# Shaping a nanobody against a Treponema aldolase

The target, a putative fructose-6-phosphate aldolase from Treponema: MELMLDTANIDEITEGIGWLPVSGITTNPTILKRERPADFFAHLKKIKSVCKNICPLHVQVSSGRCDEMLDDAERIIRELGSDTFVKIPVTQDGLAAIKALSATGRHVTATAVYSTVQGALAMMSGANYIAVYYNRIMNIGSDPDRVIRELSGLTASSNGDCKILGASFKNTGQLVAAFVNGAESCTASCDILKSGANFGSVRDAVDAFNRDWKSMYGDKTIAKL

The starting binder, a nanobody of 126 residues: QVQLVESGGGLVQAGGSLRLSCAASGRTSSIYAMGWFRQAPGKEREIVGAINWKSGGTYYADSVRGRVTISRDYAQNTVYLQMNSLKPEDTAVYYCAALSRYGLLGVLKASGYDYWGQGTQVTVSS

Structure prediction before any mutation:
Amino acid sequence: MELMLDTANIDEITEGIGWLPVSGITTNPTILKRERPADFFAHLKKIKSVCKNICPLHVQVSSGRCDEMLDDAERIIRELGSDTFVKIPVTQDGLAAIKALSATGRHVTATAVYSTVQGALAMMSGANYIAVYYNRIMNIGSDPDRVIRELSGLTASSNGDCKILGASFKNTGQLVAAFVNGAESCTASCDILKSGANFGSVRDAVDAFNRDWKSMYGDKTIAKL
Amino acid sequence: QVQLVESGGGLVQAGGSLRLSCAASGRTSSIYAMGWFRQAPGKEREIVGAINWKSGGTYYADSVRGRVTISRDYAQNTVYLQMNSLKPEDTAVYYCAALSRYGLLGVLKASGYDYWGQGTQVTVSS
Repeated sequence: MELMLDTANIDEITEGIGWLPVSGITTNPTILKRERPADFFAHLKKIKSVCKNICPLHVQVSSGRCDEMLDDAERIIRELGSDTFVKIPVTQDGLAAIKALSATGRHVTATAVYSTVQGALAMMSGANYIAVYYNRIMNIGSDPDRVIRELSGLTASSNGDCKILGASFKNTGQLVAAFVNGAESCTASCDILKSGANFGSVRDAVDAFNRDWKSMYGDKTIAKL
Repeated sequence: QVQLVESGGGLVQAGGSLRLSCAASGRTSSIYAMGWFRQAPGKEREIVGAINWKSGGTYYADSVRGRVTISRDYAQNTVYLQMNSLKPEDTAVYYCAALSRYGLLGVLKASGYDYWGQGTQVTVSS
């Protein structure tokens, strides 16, 4: 199982690497709008530096036309390196772009996937990740668990080259459901991930343990006995 | 479940070059990263560099940056360490390692790696 951070904030990435098993960083124009970087590539190069060039960055193209998507992808790869995953929305033009990039050995993340057939076509076109929009699928009255299960079943024929990436989470229950239904990877915002660690019942149990310990040994920790 | 076999070590003069290879076998689809480590006599094992298995992204320790290149042949499950401008202080046993656990901090530390090769000696003469 792989965990990615869905952010372009340098402080969030630095913090997240310190306490979570981060395997990648996903971005999109909406996430970048929150940062409003004056220099797009300088900001993304800073992210790569914080990640020691080892956690891959996923960068979304800025156009809806295949030829412009391919130009964006070439510029992204030239500036950020060939280890970068280019995110392509799965449209008719997007599928043509995914196929072209895959044929030249580029790393591609198919994004904005709402349906099994959409993800299957992206997989056949050579995408390395299929980003399934969990909460957005629910919002249109469809079953994201079924979409992920069906796509996960199809990955068996991809020779391990394609992974299902759960995305678009409102809460930790959706994140867990994506993994349980067969997503090999999930990307989530830092606030969603922090909410998963901050249960009141866990705090209450730990506080009780600490009171019992203190009743025996005061403020001394085990290392200071 | 992953076996690693290093090759390519040997004796080389200062200023020379050497290429190490690490062939991986077994459940290689589970590998997140491959690392190169070295251990000089009387010293602790230290990272030389690492490569993300799927993406090809590379990290190099400051002591070797600009002088080494890590690459992979994904089809042959092989990782290479190209070392140039070798110095006597590069003399060490070099180890290949594989990590199946996720996370940046695990990639940078020897304790994060699950599988290890037996090592190959590199000796740089003055």

The site combines helical residues such as the target's Ile17 and Gly18, loops around Ser23 and Ile54, and strand residues including Phe85 and Lys163. The binder reaches it mainly through CDR2 and CDR3. Numbering is sequential along each chain and follows no antibody scheme.

Nothing here is measured: all structures and binding effects are computed. Each mutant is compared with the template, the best design up to that point.

## The CDR2 and CDR3 loops

Consider Gly57 to Glu with Tyr102 to Asp. Does the pair raise, lower or preserve binding?

Result: It lowers predicted binding sharply. In the template, Gly57 of CDR2 grazes the target's Asn53, Ile54 and Asp83, while Tyr102 of CDR3 rests on its Met1. The mutant has no reliable pose. Acids may be unwelcome near the target's Asp83 and Glu2, but either replacement could be responsible.

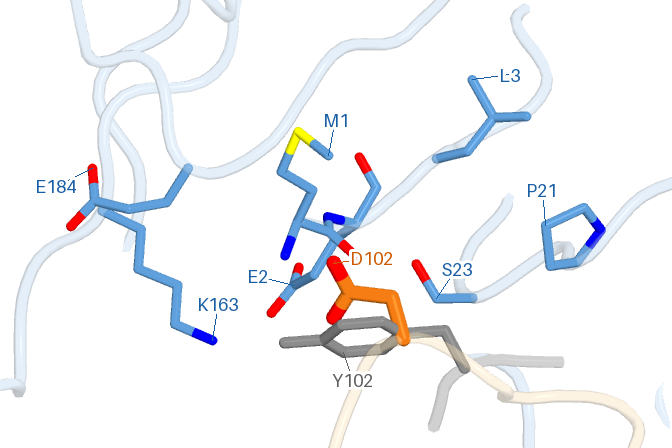
Tyr102 to Asp laid onto the template's pose near target Met1, Glu2 and Ser23, with the old side chain gray, the new one orange and the target blue. Dashes in these pictures mark polar contacts in a single prediction; the description keeps to bonds found in a majority of the models.

Does Gly57 to Ser with Val107 to Met give the target a stronger partner?

Result: No, a much weaker one is predicted. Val107 of CDR3 lies against the target's Ile54 in the template, but the mutant cannot be placed with confidence. Both replacements enlarge residues beside that isoleucine, so crowding is plausible.

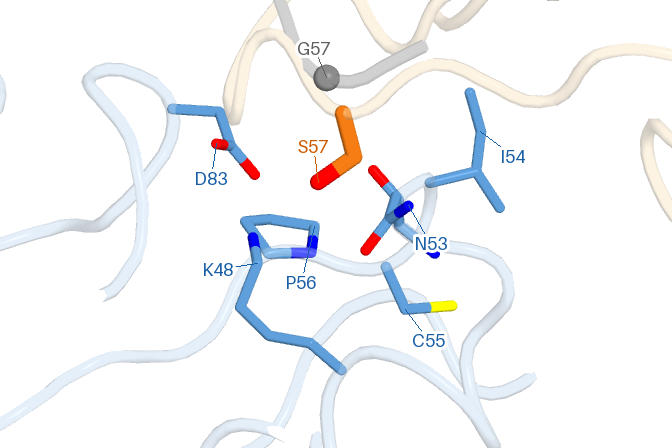
Gly57 to Ser laid onto the template's pose near target Asn53, Ile54 and Asp83.

Is the mutant with Tyr102 to Phe and Gly103 to Asn worse at binding?

Result: No, it is predicted to be better, and it becomes the template. The ring at 102 leaves the target's Met1 for Ser23, Ile54 and Cys55, perhaps because it suits a less polar spot without its hydroxyl. Asn103 packs against the target's Pro21, which glycine only brushed.

Elsewhere, the binder's Tyr59 gains target Ile54, its Tyr32 loses packing and a hydrogen bond with target Ser23, and its Ser55 leaves target Phe85. The two replacements share the credit.

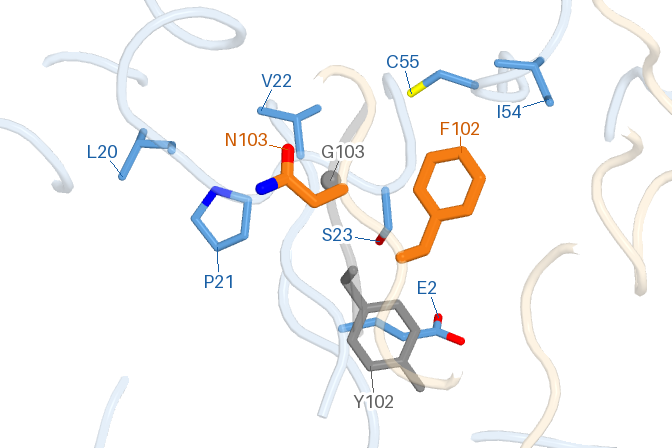
Tyr102 to Phe and Gly103 to Asn near target Pro21, Ser23, Ile54 and Cys55.

Is there any binding benefit from Phe102 to Tyr with Gly106 to Asn?

Result: None; the pair is a large predicted liability. Tyr102 keeps the target's Ser23 but trades Ile54 and Cys55 for Met1, Glu2 and Pro21. The binder's Leu104 also loses target Lys52, although other contacts form. This fits the hydroxyl steering the ring away. Position 106 has no lasting target contact either way, but losing its glycine could strain CDR3.

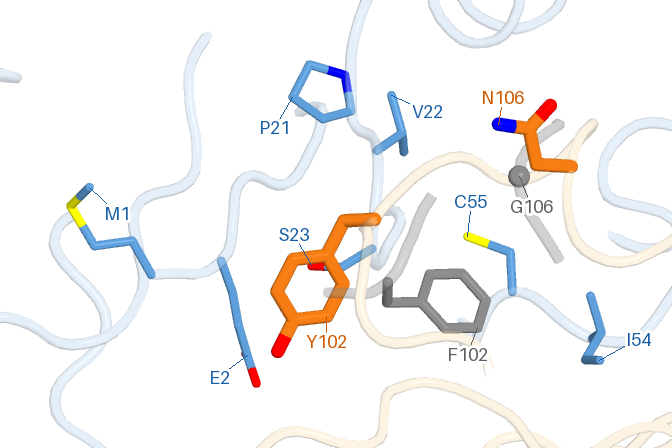
Phe102 to Tyr and Gly106 to Asn, with target Met1, Glu2, Ser23, Ile54 and Cys55.

## Around the target's Lys163 and Lys52

What happens when the binder carries Lys54 to Glu and Leu108 to Ile?

Result: Binding probably deteriorates. The binder's Lys54, in CDR2, lies on target Tyr129 near the like charge of Lys163. Glu54 makes a salt bridge with that lysine and a hydrogen bond to the tyrosine, but approaches the target's acidic Glu2. In CDR3, Ile108 presses on target Lys52, which leucine only skimmed.

Meanwhile, the binder's Tyr59 loses target Ile54 and its Phe102 loses Cys55. A new salt bridge does not guarantee a better design.

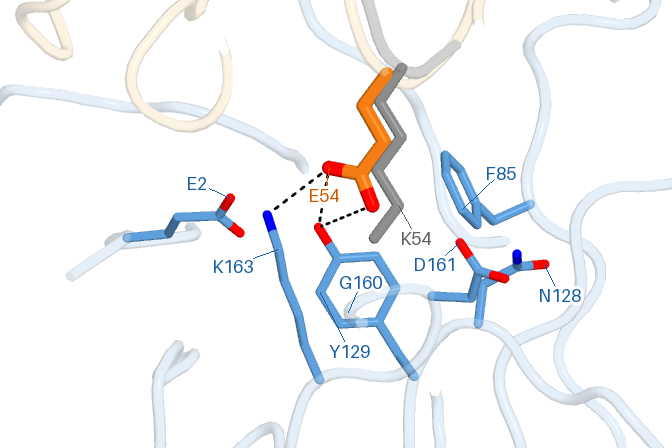
Lys54 to Glu near target Glu2, Tyr129 and Lys163.

How would binding shift with Ser55 to Gly and Gly57 to Asn?

Result: It would likely weaken greatly. The template's Ser55 fits against target Pro56 and Asp83, with a backbone-mediated hydrogen bond to His107. The mutant yields no dependable pose. Moving the glycine may reshape this CDR2 turn, and every mutant that gives position 57 a side chain has lost its pose, though always alongside another replacement.

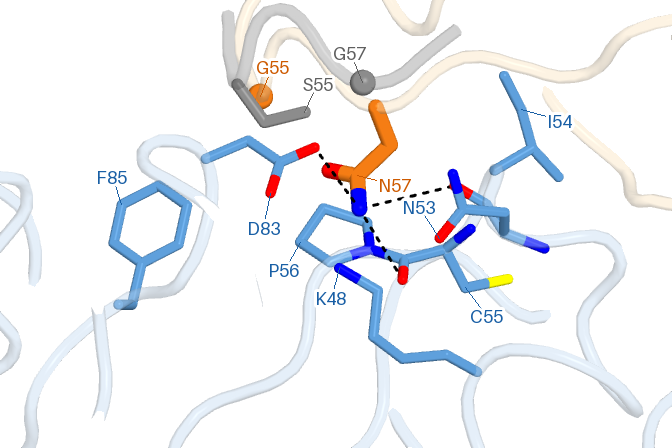
Ser55 to Gly and Gly57 to Asn laid onto the template's pose near target Ile54, Pro56 and Asp83.

Consider Ala50 to Ile with Tyr59 to Ser, both in CDR2. Is binding raised, lowered or preserved?

Result: It is greatly lowered in the prediction. Ile50 packs on the target's Ile54, which alanine hardly reached. Ser59 hydrogen-bonds to the backbone of target Lys52 but gives up the ring's packing on Lys52 and Ile54, and the binder's Phe102 loses target Cys55. The new contacts may be poor compensation for a broad aromatic surface.

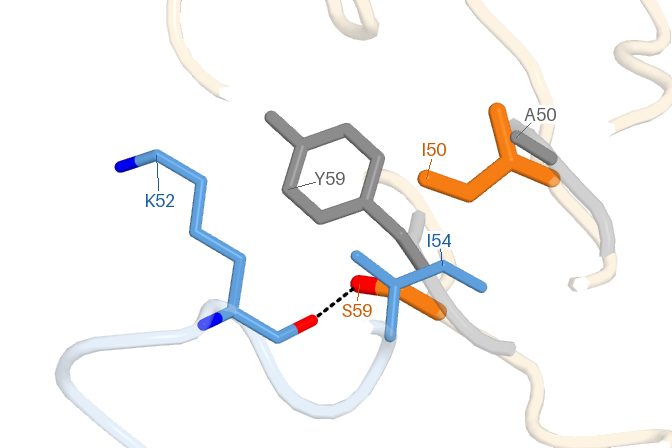
Ala50 to Ile and Tyr59 to Ser beside target Lys52 and Ile54.

Could Tyr32 to Gln with Lys54 to Arg give the target a stronger partner?

Result: Yes, a stronger partner is predicted, and this mutant becomes the template. Arg54 leaves the target's Tyr129, hydrogen-bonds to the backbone of Asn128 and Gly160, and packs along Lys163. Arginine's several hydrogen-bond donors may outweigh the like charge that remains nearby.

In CDR1, Tyr32 rested on target Glu2, whereas Gln32 only grazes Met1 and Glu2. The binder's Ser55 regains target Phe85. Arginine offers the more visible explanation, but neither replacement is tested alone.

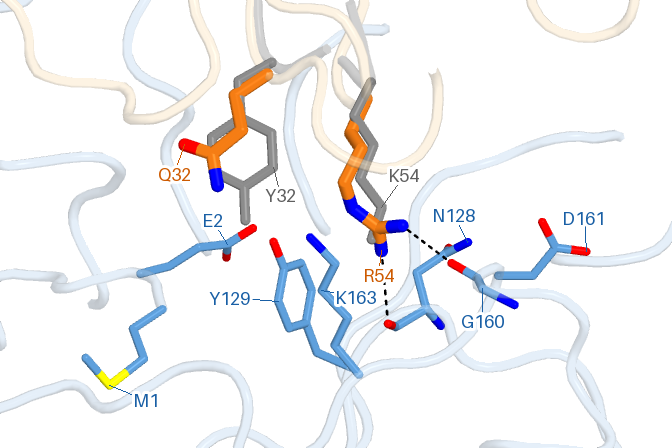
Lys54 to Arg and Tyr32 to Gln, with target Met1, Glu2, Asn128, Gly160 and Lys163.

Does the mutant with Ile51 to Phe and Leu108 to Phe bind worse than the template?

Result: Yes, it is predicted to bind worse. Position 51 of CDR2 scarcely meets the target's Ile54 with either side chain. Phe108 settles on target Lys52, while the binder's Leu104 loses that lysine and Phe102 loses target Cys55. Arg54 gains a hydrogen bond to the backbone of target Asp161. As with Ile108, closer contact at 108 accompanies losses elsewhere, perhaps by shifting CDR3.

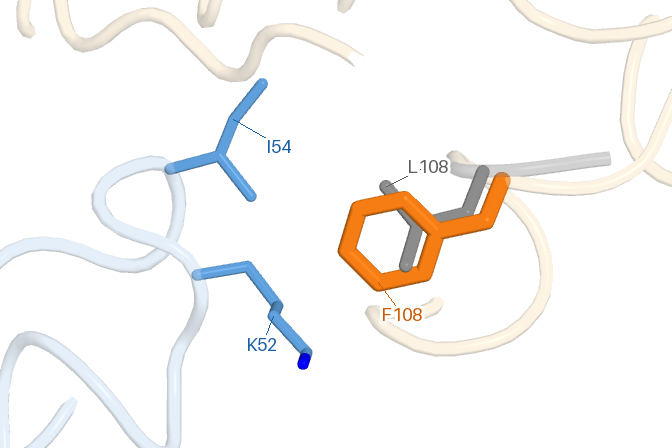
Leu108 to Phe near target Lys52 and Ile54.

## From the target's Ile17 to its Ile54

Does binding benefit from Leu104 to Arg with Leu105 to Ile?

Result: No, the predicted cost is large. In the template's CDR3, Leu104 nestles against target Ile17, Cys51 and Lys52, and Leu105 covers Ile17 and Gly18. No trustworthy pose emerges for the mutant. Arginine probably suits this greasy patch beside a lysine poorly, and isoleucine's branching may add to the misfit.

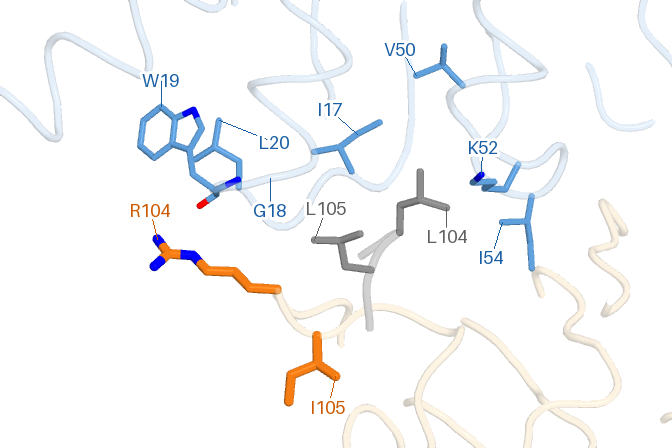
Leu104 to Arg and Leu105 to Ile laid onto the template's pose near target Ile17, Gly18 and Lys52.

What becomes of binding with Ile51 to Glu and Tyr59 to Leu?

Result: It probably deteriorates severely. The mutant's position is too uncertain to assign contacts. Leu59 removes the ring that covers target Lys52 and Ile54. The binder's Ile51 has little target contact, so a charge there might instead disturb the support of CDR2.

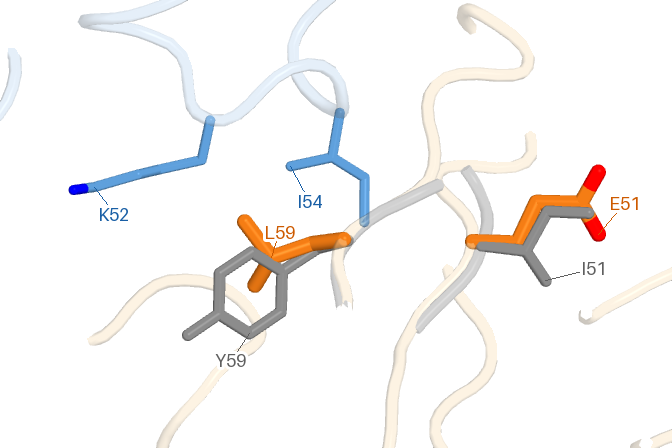
Ile51 to Glu and Tyr59 to Leu laid onto the template's pose beside target Lys52 and Ile54.

How would binding respond to Ser55 to Ala with Asn103 to Gln?

Result: It would likely weaken a great deal. The template's Ser55 contacts target Pro56, Asp83, Phe85 and His107, and its Asn103 rests on Pro21. The mutant finds no convincing pose. Losing a hydroxyl or lengthening an amide could spoil a close fit, but the contacts cannot say which.

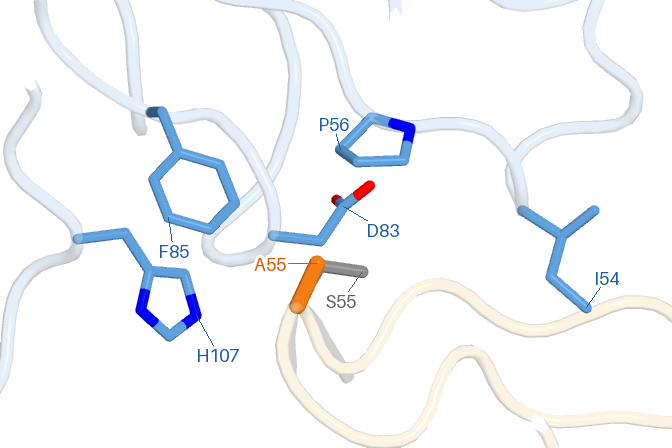
Ser55 to Ala laid onto the template's pose near target Pro56, Asp83, Phe85 and His107.

Consider Gln32 to His with Phe102 to Gln. Does binding rise, fall or hold?

Result: It is predicted to fall. His32 loses glutamine's faint contact with target Met1 and Glu2. Gln102 forms hydrogen bonds with target Met1 and Ser23 but abandons Ile54 and Cys55. Among other rearrangements, the binder's Leu104 loses target Ile17 and Tyr59 loses Ile54. Like tyrosine, this more polar side chain turns toward Met1, suggesting that nonpolar packing serves position 102 better.

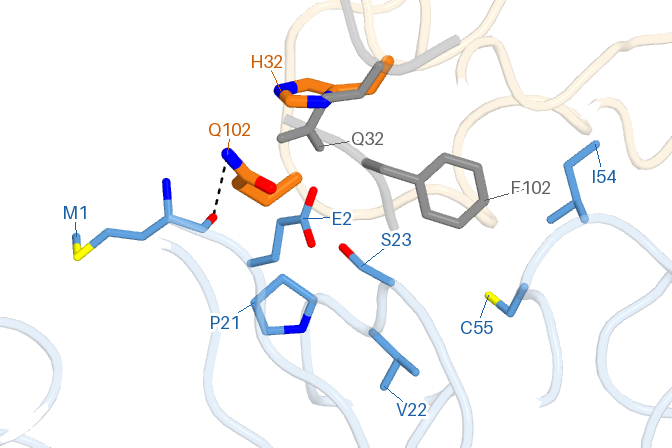
Phe102 to Gln and Gln32 to His near target Met1, Ser23, Ile54 and Cys55.

Would Tyr59 to Leu with Val107 to Ile make a stronger partner for the target?

Result: No, a far weaker one is expected. Leu59 still meets target Lys52 and Ile54, and Ile107 still meets Ile54. However, the binder's Leu104 loses target Lys52 and Leu105 loses Ile17. A slight displacement of CDR3 is possible, though the contacts hardly explain so large a drop.

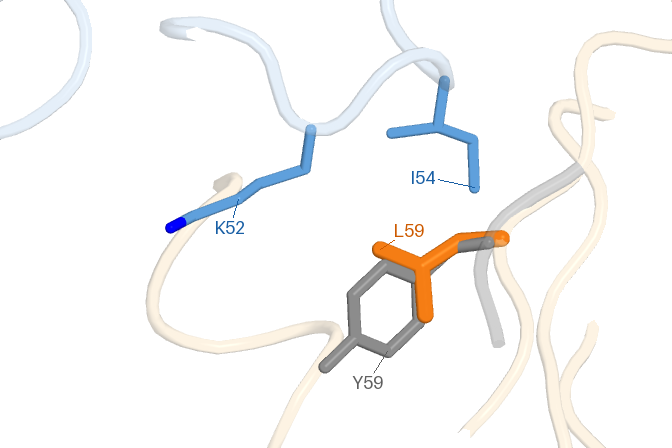
Tyr59 to Leu beside target Lys52 and Ile54.

## What the target asks of a binder

The best design carries Tyr32 to Gln, Lys54 to Arg, Tyr102 to Phe and Gly103 to Asn. Its modelled interface is confident, and it is predicted to bind far better than the start.

Its sequence: QVQLVESGGGLVQAGGSLRLSCAASGRTSSIQAMGWFRQAPGKEREIVGAINWRSGGTYYADSVRGRVTISRDYAQNTVYLQMNSLKPEDTAVYYCAALSRFNLLGVLKASGYDYWGQGTQVTVSS

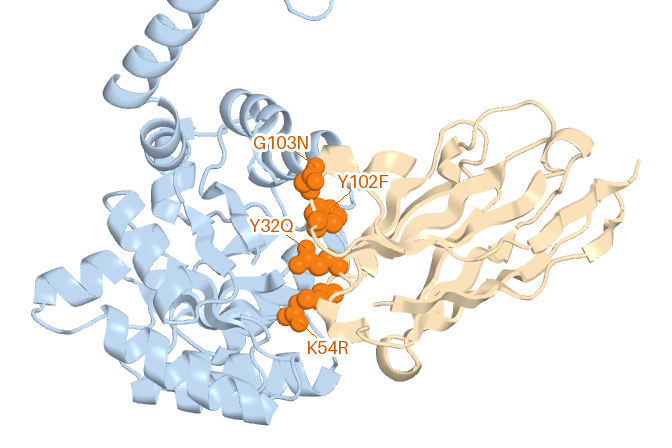
The final complex, with the target pale blue, the binder pale orange and the changed side chains as orange spheres.

Because the replacements come in pairs, preferences at single positions are inferences. In CDR3, the predictions favor a nonpolar ring at 102 against target Ser23, Ile54 and Cys55, with Asn103 on Pro21. They favor leucines at 104 and 105 over the target's Ile17 patch, and a compact Val107 on its Ile54.

In CDR2, they favor Arg54 bonding to the target's backbone near Lys163, a small polar Ser55, glycine at 57 and an aromatic Tyr59. The binder's Asn52, never varied, hydrogen-bonds to the backbone of target Ile54.

The predictions argue against a more polar residue at 102, a charge at 104, extra bulk at 57 or 107, and removing the ring at 59. New contacts at 50 or 108, or a salt bridge to target Lys163, bring no predicted gain in mutants that give up existing nonpolar packing.